A nanobody against the Avd protein of a diversity-generating retroelement

Target, the bacterial diversity-generating retroelement protein Avd: MPQNEDILTLSYDFLKSLVPILSKFPRDQKFLLADRMQTLTHDILDDFIGAYYTKDKAEKIARLKPANVKLERLRFAVRLSHDLKLLSNQHYGVISRKINEMGGSLGNWLKFLEGKMSSR
Starting nanobody, numbered sequentially along the chain: QVQLVESGGGLVQAGGSLKVSCAASGRPLFIYAVAWFRQAPGKEREFVSGINVGGTTKYADSVKGRFTISRDNTKNTVSLQMDSLKPEDTAVYYCAASKIFSRVITSPDEADYWGQGTQVTVSS

Here is the predicted structure of the unmutated complex.
């Protein structure tokens, strides 16, 4: 499934882009915001991998819908990090665009599974 | 879930070398921070060495210069080369992986997944 492979690639790219950025957070924020963003990223990736390897359509949907909520939580944590001056304008822009790409790919995958894209 | 399996433990003479390896299945290991901890009888599990996703490494003071951690993404493994072994290095060595990928984890509380451990015994 091309959309599923694209979303895994986007998620790996996102994870790798966070490494140098989050490593520079002040120590107190590493345990609060940075750890939170990393855990959310992994939980989102786990949802995508789980949906990829699950054959049942309803189970795929059940795994992917919570990932939307986690992406929104991740977007909020990224915005908070920017408001607190933990992210430069450039890093915030790059990270936000990558989250939007994952969200778009996830949305397309859900539409496909629910039949909204007429690809059955 | 990632499953971790350690191997390479055994009995070695003081001054000798041993390589322990941590193999992962179910997920690529390079998306996790990975660390080695060890536990001797009657003691708490202590940090030995760790590596983050970016390749940054840390070592406990007691093993600096003697131990080298490395990652092999092709084999999906993280290894600890242990040189100049001493009797006080005798312990069960545990591989741990963490979703906290941007820093080297140094506390057991930061680990999300653990292997079963491999025994390293250094005789004098």
């Amino acid at each position: 499934m091309p959309q599923n492979e694209d979303i895994l690639t986007l998620s790996y790219d996102f994870l790798k882009s966070l490494v140098p950025i989050l490593s520079k957070f002040p120590r107190d924020q590493k345990f609060l915001l940075a750890d939170r963003m990393q855990t959310l990223t992994h939980d989102i990736l786990d949802d995508f991998i789980g949906a990829y390897y699950t054959k049942d359509k309803a189970e795929k949907i059940a795994r992917l819908k919570p990932a939307n909520v986690k992406l929104e939580r991740l977007r909020f944590a990224v915005r908070l990090s920017h408001d607190l001056k933990l992210l430069s304008n450039q890093h915030y822009g790059v990270i936000s665009r990558k989250i939007n790409e994952m969200g778009g790919s996830l949305g397309n995958w859900l539409k496909f599974l629910e039949g909204k894209m007429s690809s059955r | 879930q990632v499953q971790l399996v350690e191997s390479g433990g055994g009995l070695v003479q003081a001054g000798g070398s041993l390589k322990v390896s941590c193999a992962a299945s179910g997920r690529p290991l390079f998306i996790y921070a990975v660390a080695w901890f060890r536990q001797a009888p009657g003691k708490e599990r202590e940090f030995v060495s760790g590596i983050n996703v970016g390749g940054t490494t840390k070592y406990a003071d007691s093993v600096k210069g003697r131990f080298t951690i490395s990652r092999d993404n092709t084999k999906n493994t993280v290894s600890l080369q242990m040189d100049s072994l001493k009797p006080e290095d005798t312990a069960v060595y545990y591989c741990a992986a963490s979703k906290i990928f941007s820093r080297v984890i140094t506390s057991p509380d930061e680990a999300d997944y653990w292997g079963q451990g491999t025994q390293v015994t250094v005789s004098s």

Every structure and every outcome below is a computed prediction; none has been measured in an experiment.

The first candidate carries one mutation in CDR3, phenylalanine 101 to leucine. In the starting design, which serves as the first baseline, Phe101 packs against the target's Leu15, Leu18, Val19, Gln38, Thr41 and His42, and its backbone hydrogen-bonds to Gln38. Is the change neutral as far as binding goes?

Result: No, it is predicted to be strongly detrimental, and the baseline stays. The model finds no reliable placement for Leu101. Leucine is still greasy but smaller and not aromatic, so the likely loss is the ring's broad contact with this patch.

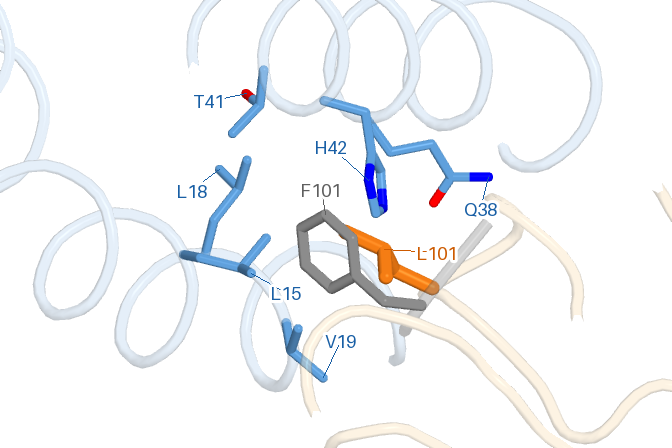
Phenylalanine 101 to leucine, with the old side chain in gray, the new one in orange and target residues including Leu15, Leu18, Val19 and Gln38 in blue. Throughout, dashed lines are the polar contacts of just the one model drawn; some don't hold up in repeat predictions, and the text doesn't count them.

The next candidate combines three mutations: tyrosine 32 to lysine in CDR1, glycine 54 to asparagine in CDR2 and arginine 103 to asparagine in CDR3. In the baseline, Tyr32 packs on the target's His42, Gly54 only grazes Val19, and Arg103 packs on Phe31 and forms a salt bridge with Asp35. Could the trio strengthen the binder's hold on the target?

Result: No, it is predicted to weaken binding greatly, and the baseline is unchanged. None of the three new residues is placed with confidence. Asparagine is uncharged and cannot keep a salt bridge with Asp35, which may contribute, but the mutations came together and the loss cannot be assigned to any one.

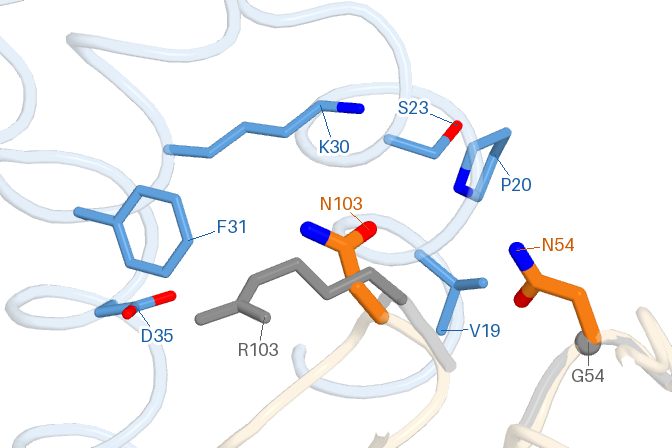
Glycine 54 to asparagine and arginine 103 to asparagine, with the variant laid onto the earlier design's pose, near the target's Val19, Phe31 and Asp35.

Now isoleucine 31 to aspartate, in CDR1. Ile31 packs on the target's Tyr12, Leu15, His42 and Leu45, and its backbone hydrogen-bonds to His42. Would this candidate be preferred over the baseline for engaging the target?

Result: No, the baseline is predicted to bind much better and is retained. Asp31 has no trustworthy position in the model. A plausible reason is that a negative charge is poorly suited to a site lined by residues such as Leu15 and Leu45.

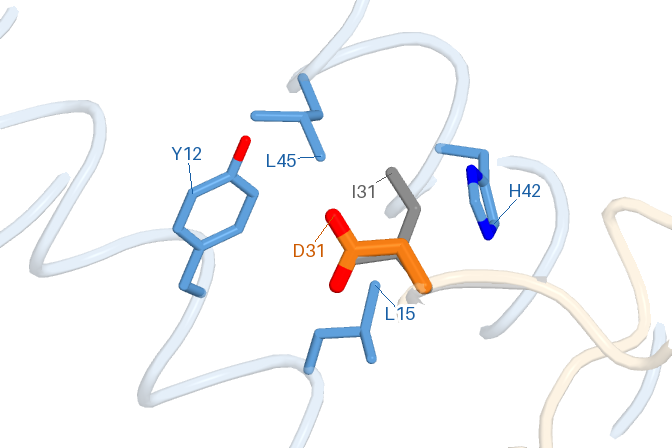
Isoleucine 31 to aspartate, with the variant laid onto the earlier design's pose, beside the target's Tyr12, Leu15, His42 and Leu45.

In CDR3, isoleucine 100 to glycine removes a whole side chain. Ile100 packs on the target's Asp35. What is the binding consequence?

Result: Decline, and a large one by prediction, so the baseline stands. The model offers no dependable pose around Gly100. Glycine has no side chain with which to fill the space, which probably costs contact here.

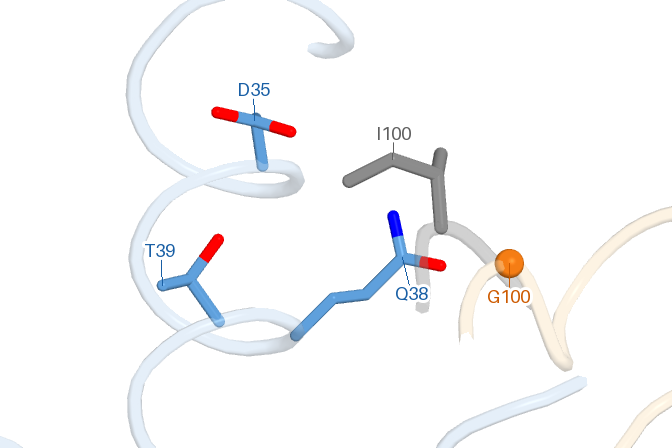
Isoleucine 100 to glycine, with the target's Asp35, Gln38 and Thr39.

Next to Phe101 sits Ser102, also in CDR3. It packs on the target's Val19 and hydrogen-bonds to Gln38 through both its backbone and its side chain. The mutation is serine 102 to arginine. Does it impair binding?

Result: Yes, binding is predicted to be badly impaired, and the baseline is kept. Arg102 cannot be placed reliably. Arginine is far larger than serine and charged, and probably fits poorly where a small residue lies against Val19.

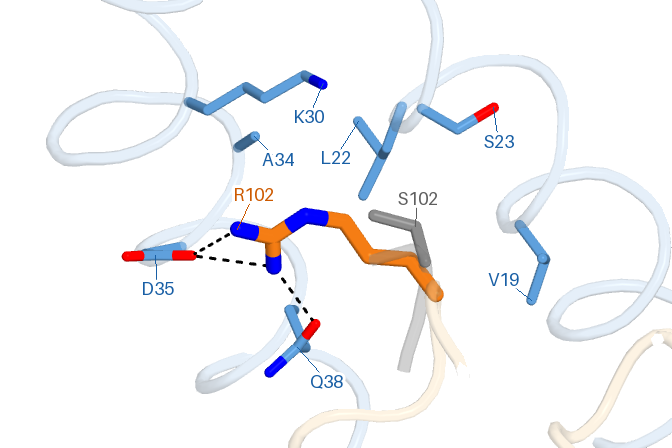
Serine 102 to arginine, with target residues including Val19, Asp35 and Gln38.

The same position is changed again, this time from serine 102 to glutamine: polar like serine, uncharged, but longer. The contacts at stake are the same, with the target's Val19 and Gln38. Is this one neutral?

Result: No, it is predicted to be detrimental, again by a wide margin, and the baseline does not move. Gln102 has no settled pose either. Since this side chain carries no charge, size looks like a likely part of the problem.

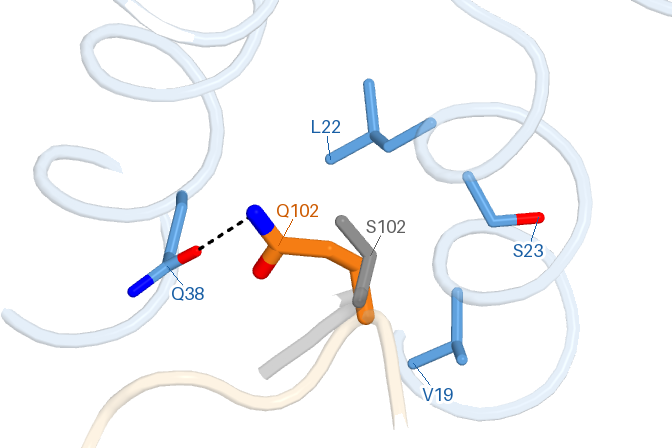
Serine 102 to glutamine, with the target's Val19, Leu22, Ser23 and Gln38.

Back in CDR2, the candidate is glycine 54 to valine. Gly54 has no side chain and merely brushes the target's Val19. Could valine here improve the binder's grip?

Result: Yes, it is predicted to boost binding, a plain gain, and this candidate becomes the new baseline. Val54 packs on the target's Lys16 and Val19. Pro28 also gains contact with Ile49, while Arg27 loses Ile49 and Ile31 loses Tyr12 and Leu15. The likely benefit is a modest nonpolar side chain covering Val19 where there was almost nothing.

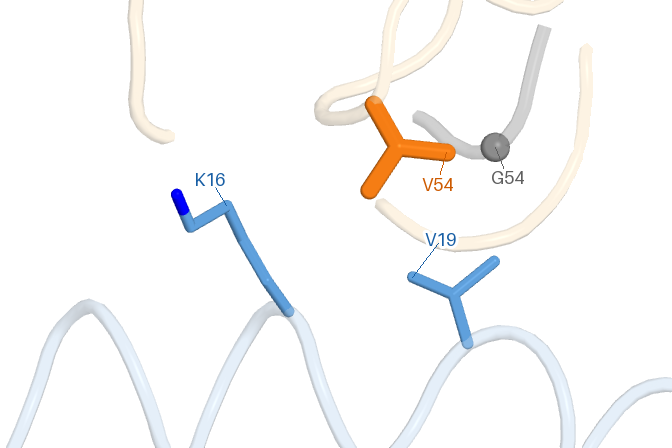
Glycine 54 to valine, with the target's Lys16 and Val19.

With Val54 in place, Ile100 packs on the target's Asp35 and Gln38. The mutation is isoleucine 100 to tyrosine, which brings an aromatic ring and a hydroxyl group. Would this candidate be preferred over the baseline?

Result: No, the baseline is predicted to bind better, though the gap is smaller than for glycine at this position. Tyr100 packs on Asp35 and Thr39, giving up Gln38. One contact is swapped for another, which does not clearly explain the decline. The baseline remains.

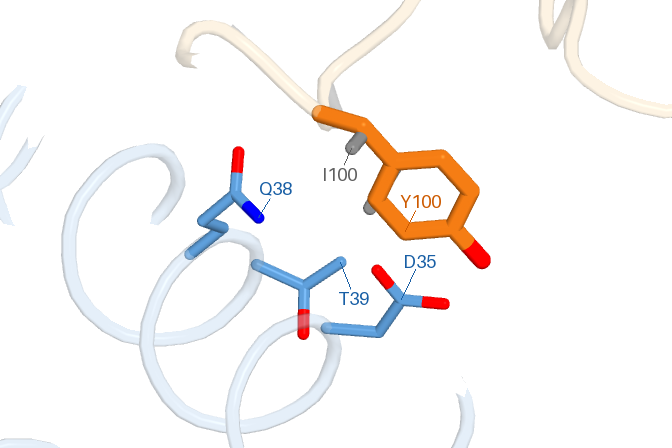
Isoleucine 100 to tyrosine, with the target's Asp35, Gln38 and Thr39.

Aspartate 112 to histidine changes a CDR3 residue with no steady contact to the target. What is its consequence for binding?

Result: None, according to the model, and the baseline is not replaced. His112 at most grazes the target's Thr39. Around it, Lys99 gains Thr39 and Ile31 gains Tyr12, Ile100 loses Gln38, and Arg27 comes near the target's Arg63, a like charge. A small effect is reasonable for a residue that makes so little contact.

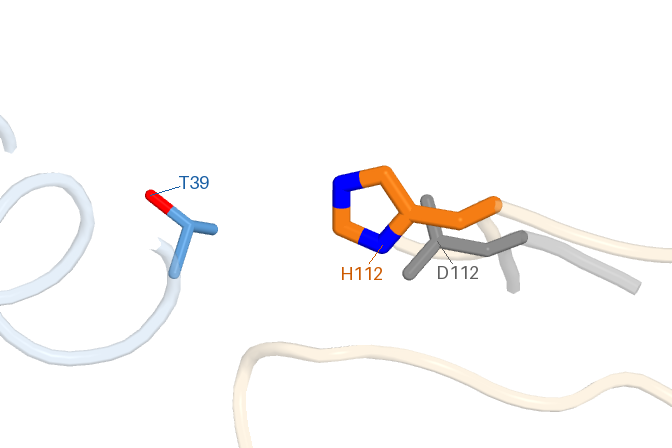
Aspartate 112 to histidine, near the target's Thr39.

Three mutations come together here: arginine 27 to histidine and tyrosine 32 to phenylalanine in CDR1, and serine 102 to asparagine in CDR3. Arg27 packs on and forms a salt bridge with the target's Asp46, Tyr32 packs on His42, and Ser102 holds Val19 and Gln38 as before. Does the set impair binding?

Result: Yes, severe impairment is predicted, and the baseline holds. Yet most contacts survive: His27 hydrogen-bonds to Asp46, Phe32 still packs on His42, and Asn102 keeps both hydrogen bonds to Gln38. Val54 loses Lys16 and Ile100 loses Gln38. These contacts do not account for so large a drop, and no single mutation can be blamed.

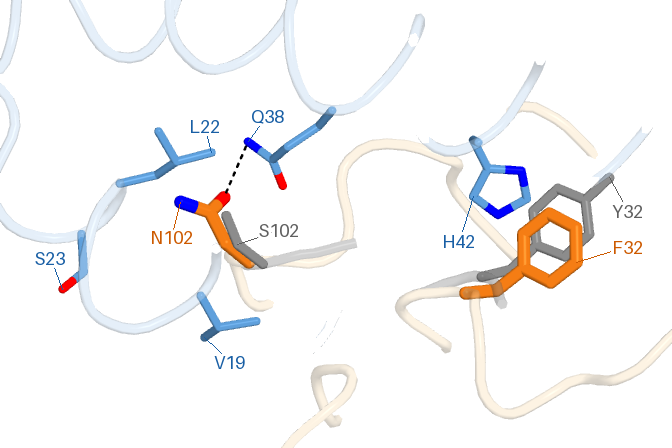
Serine 102 to asparagine and tyrosine 32 to phenylalanine, with target residues including Val19, Gln38 and His42.

Isoleucine 100 to threonine puts a smaller, more polar side chain where Ile100 packs on the target's Asp35 and Gln38. Is it neutral?

Result: No, it is predicted to be highly detrimental, and the baseline carries on. Thr100 is not confidently placed. As with glycine, the reduced bulk is a likely cause.

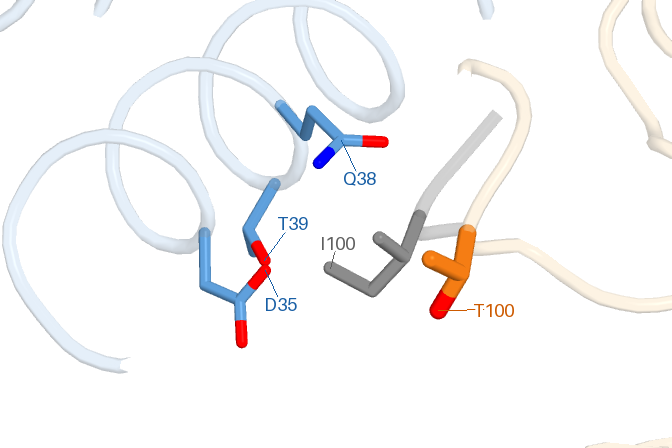
Isoleucine 100 to threonine, with the target's Asp35, Gln38 and Thr39.

In CDR2, Val54 packs on the target's Lys16 and Val19. Could a much larger aromatic residue, through valine 54 to tryptophan, raise the predicted affinity?

Result: No, it is predicted to reduce binding, and heavily; the baseline stays. The binder's pose shifts. Trp54 packs on Val19, Leu22 and Ser23, and its side chain hydrogen-bonds to Val19's backbone, but Lys16 is lost. Elsewhere Ile31 loses Leu45, Pro28 loses Ile49 and Val53 loses Leu15, while Arg27 gains Ile49, Ile31 gains Leu15 and Phe101 gains Leu22. Tryptophan is probably too large for the original arrangement.

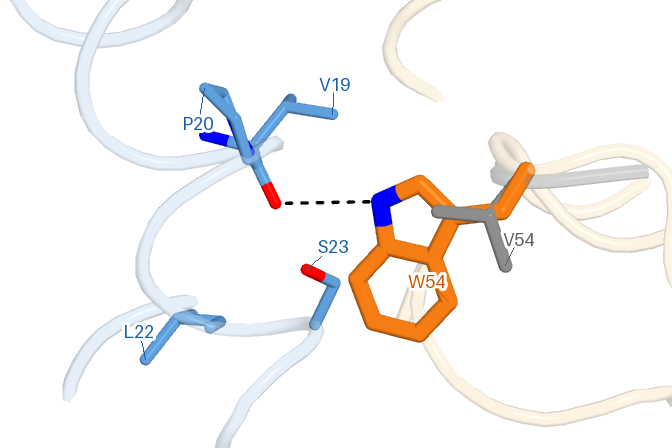
Valine 54 to tryptophan, with the old binder laid onto the new pose, near the target's Val19, Pro20, Leu22 and Ser23.

Isoleucine 31 to arginine brings a positive charge, the opposite of aspartate's. In the current baseline, Ile31 packs on the target's His42, Leu45 and Asp46, the last of which is acidic. Would this candidate be preferred over the baseline?

Result: No, the baseline is predicted to bind far better and is kept. Arg31 gets no reliable pose. With both charges failing, the simplest inference is that this position favors a nonpolar side chain, even with Asp46 close by.

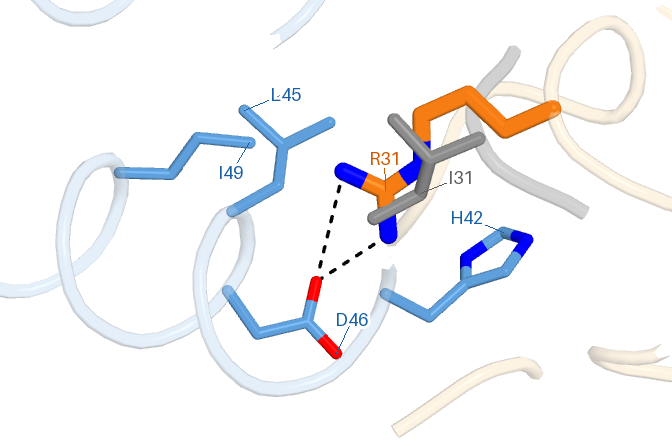
Isoleucine 31 to arginine, with the target's His42, Leu45, Asp46 and Ile49.

The next candidate joins isoleucine 100 to tyrosine, serine 102 to alanine and aspartate 112 to histidine, all in CDR3. Ile100 packs on the target's Asp35 and Gln38, Ser102 on Val19 with its two kinds of hydrogen bond to Gln38, and Asp112 touches nothing steadily. What is the combined consequence?

Result: Improvement, a plain one by prediction, and the trio becomes the new baseline. Tyr100 packs on Asp35 and Thr39. Ala102 keeps Val19 and the backbone hydrogen bond to Gln38 but gives up the side-chain one. His112 has no steady contact. Tyrosine alone was worse and histidine alone made no difference, so the gain may come from alanine or from the combination; alanine was not tried by itself.

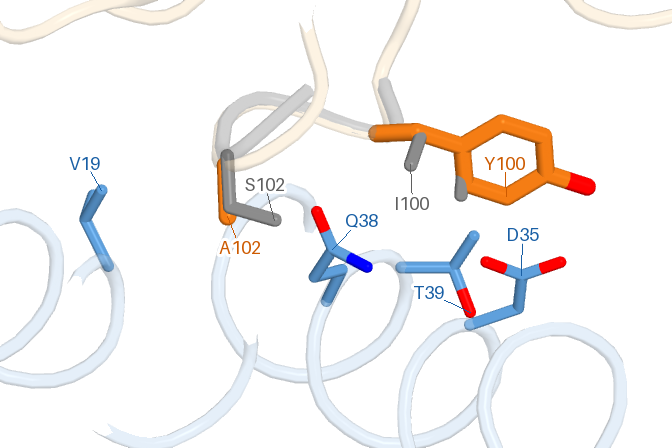
Isoleucine 100 to tyrosine and serine 102 to alanine, with the target's Val19, Asp35, Gln38 and Thr39.

Arginine 27 to serine, in CDR1, removes a positive charge. Arg27 packs on and forms a salt bridge with the target's Asp46, but it also lies close to the like-charged Arg63. Does losing it impair binding?

Result: No, binding is predicted to improve plainly, and the serine variant is the new baseline. Ser27 keeps a hydrogen bond to Asp46. Relief from repulsion by Arg63 may outweigh the lost salt bridge.

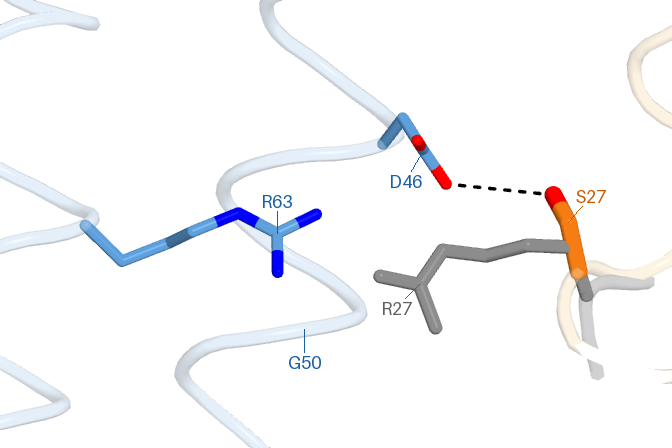
Arginine 27 to serine, with the target's Asp46, Gly50 and Arg63.

Serine 27 to glycine takes away the side chain that hydrogen-bonds to the target's Asp46. Is this neutral?

Result: Yes, about neutral by prediction, so the baseline is left as it is. Gly27 makes no steady contact. The hydrogen bond apparently adds little, which fits the idea that removing arginine mattered more than gaining serine.

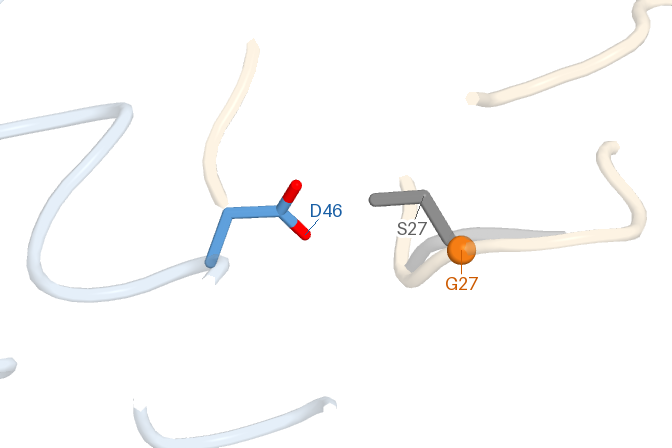
Serine 27 to glycine, beside the target's Asp46.

Another set of three follows: tyrosine 32 to phenylalanine in CDR1, valine 53 to isoleucine in CDR2 and lysine 99 to arginine in CDR3. Tyr32 packs on the target's His42, Val53 on Leu15, and Lys99 on Thr39, His42 and Asp43, with a salt bridge to Asp43. Could these conservative swaps boost binding?

Result: No, they are predicted to reduce it, and the baseline remains. Phe32 still packs on His42, Ile53 adds Lys16 and Val19 to Leu15, and Arg99 keeps the salt bridge. Phe101 gains His42, while Tyr100 loses Gln38. The contacts do not explain the decline, and the three effects cannot be separated.

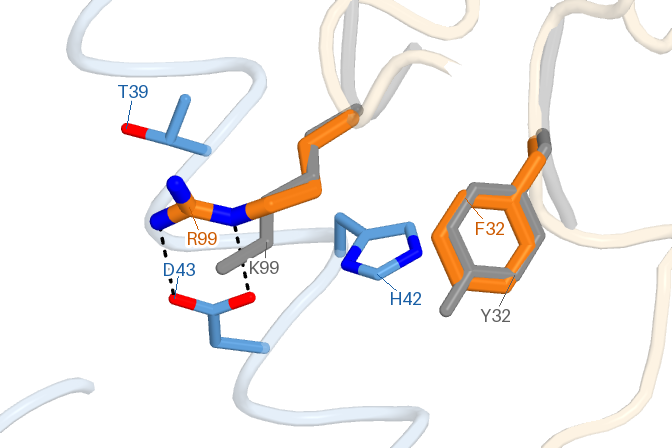
Lysine 99 to arginine and tyrosine 32 to phenylalanine, with the target's Thr39, His42 and Asp43.

The overall best is therefore the last baseline, the variant with Ser27, Val54, Tyr100, Ala102 and His112, predicted to bind far better than the starting design: QVQLVESGGGLVQAGGSLKVSCAASGSPLFIYAVAWFRQAPGKEREFVSGINVVGTTKYADSVKGRFTISRDNTKNTVSLQMDSLKPEDTAVYYCAASKYFARVITSPDEAHYWGQGTQVTVSS

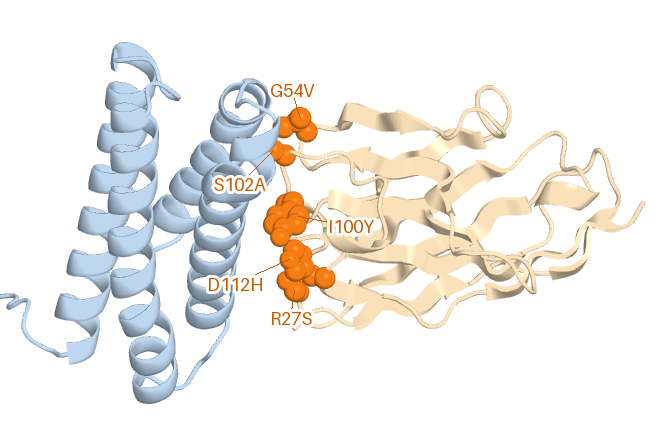
The whole final complex, with the target in pale blue, the binder in pale orange and the side chains that differ from the start as orange spheres.

What does this target want from a binder? The predictions favor a nonpolar core with charges at chosen points. Position 101 carries the center and favors phenylalanine, against the target's Leu15, Leu18 and Val19; leucine falls short. Position 31 favors isoleucine near His42 and Leu45, and either charge there is best avoided. Position 54 favors valine, which covers Val19 and Lys16; glycine leaves that contact almost unused and tryptophan shifts the pose.

Position 102 seems to need a small residue. Arginine and glutamine both fail alone, and asparagine appears only in a losing set. Alanine appears only within a successful set, so its own merit is unproven. Position 100 needs bulk: glycine and threonine fare very poorly. Isoleucine beats tyrosine when that is the only change, yet tyrosine belongs to the best design, so its value seems to depend on its neighbors.

Among the charges, Lys99 pairs with Asp43 and Arg103 with Asp35 in the final model. Keeping both is sensible, though neither was tested alone. Position 27 shows that a salt bridge is not always worth having: near Arg63, small uncharged serine or glycine is favored over arginine. Position 112 tolerates either aspartate or histidine, so effort is better spent elsewhere.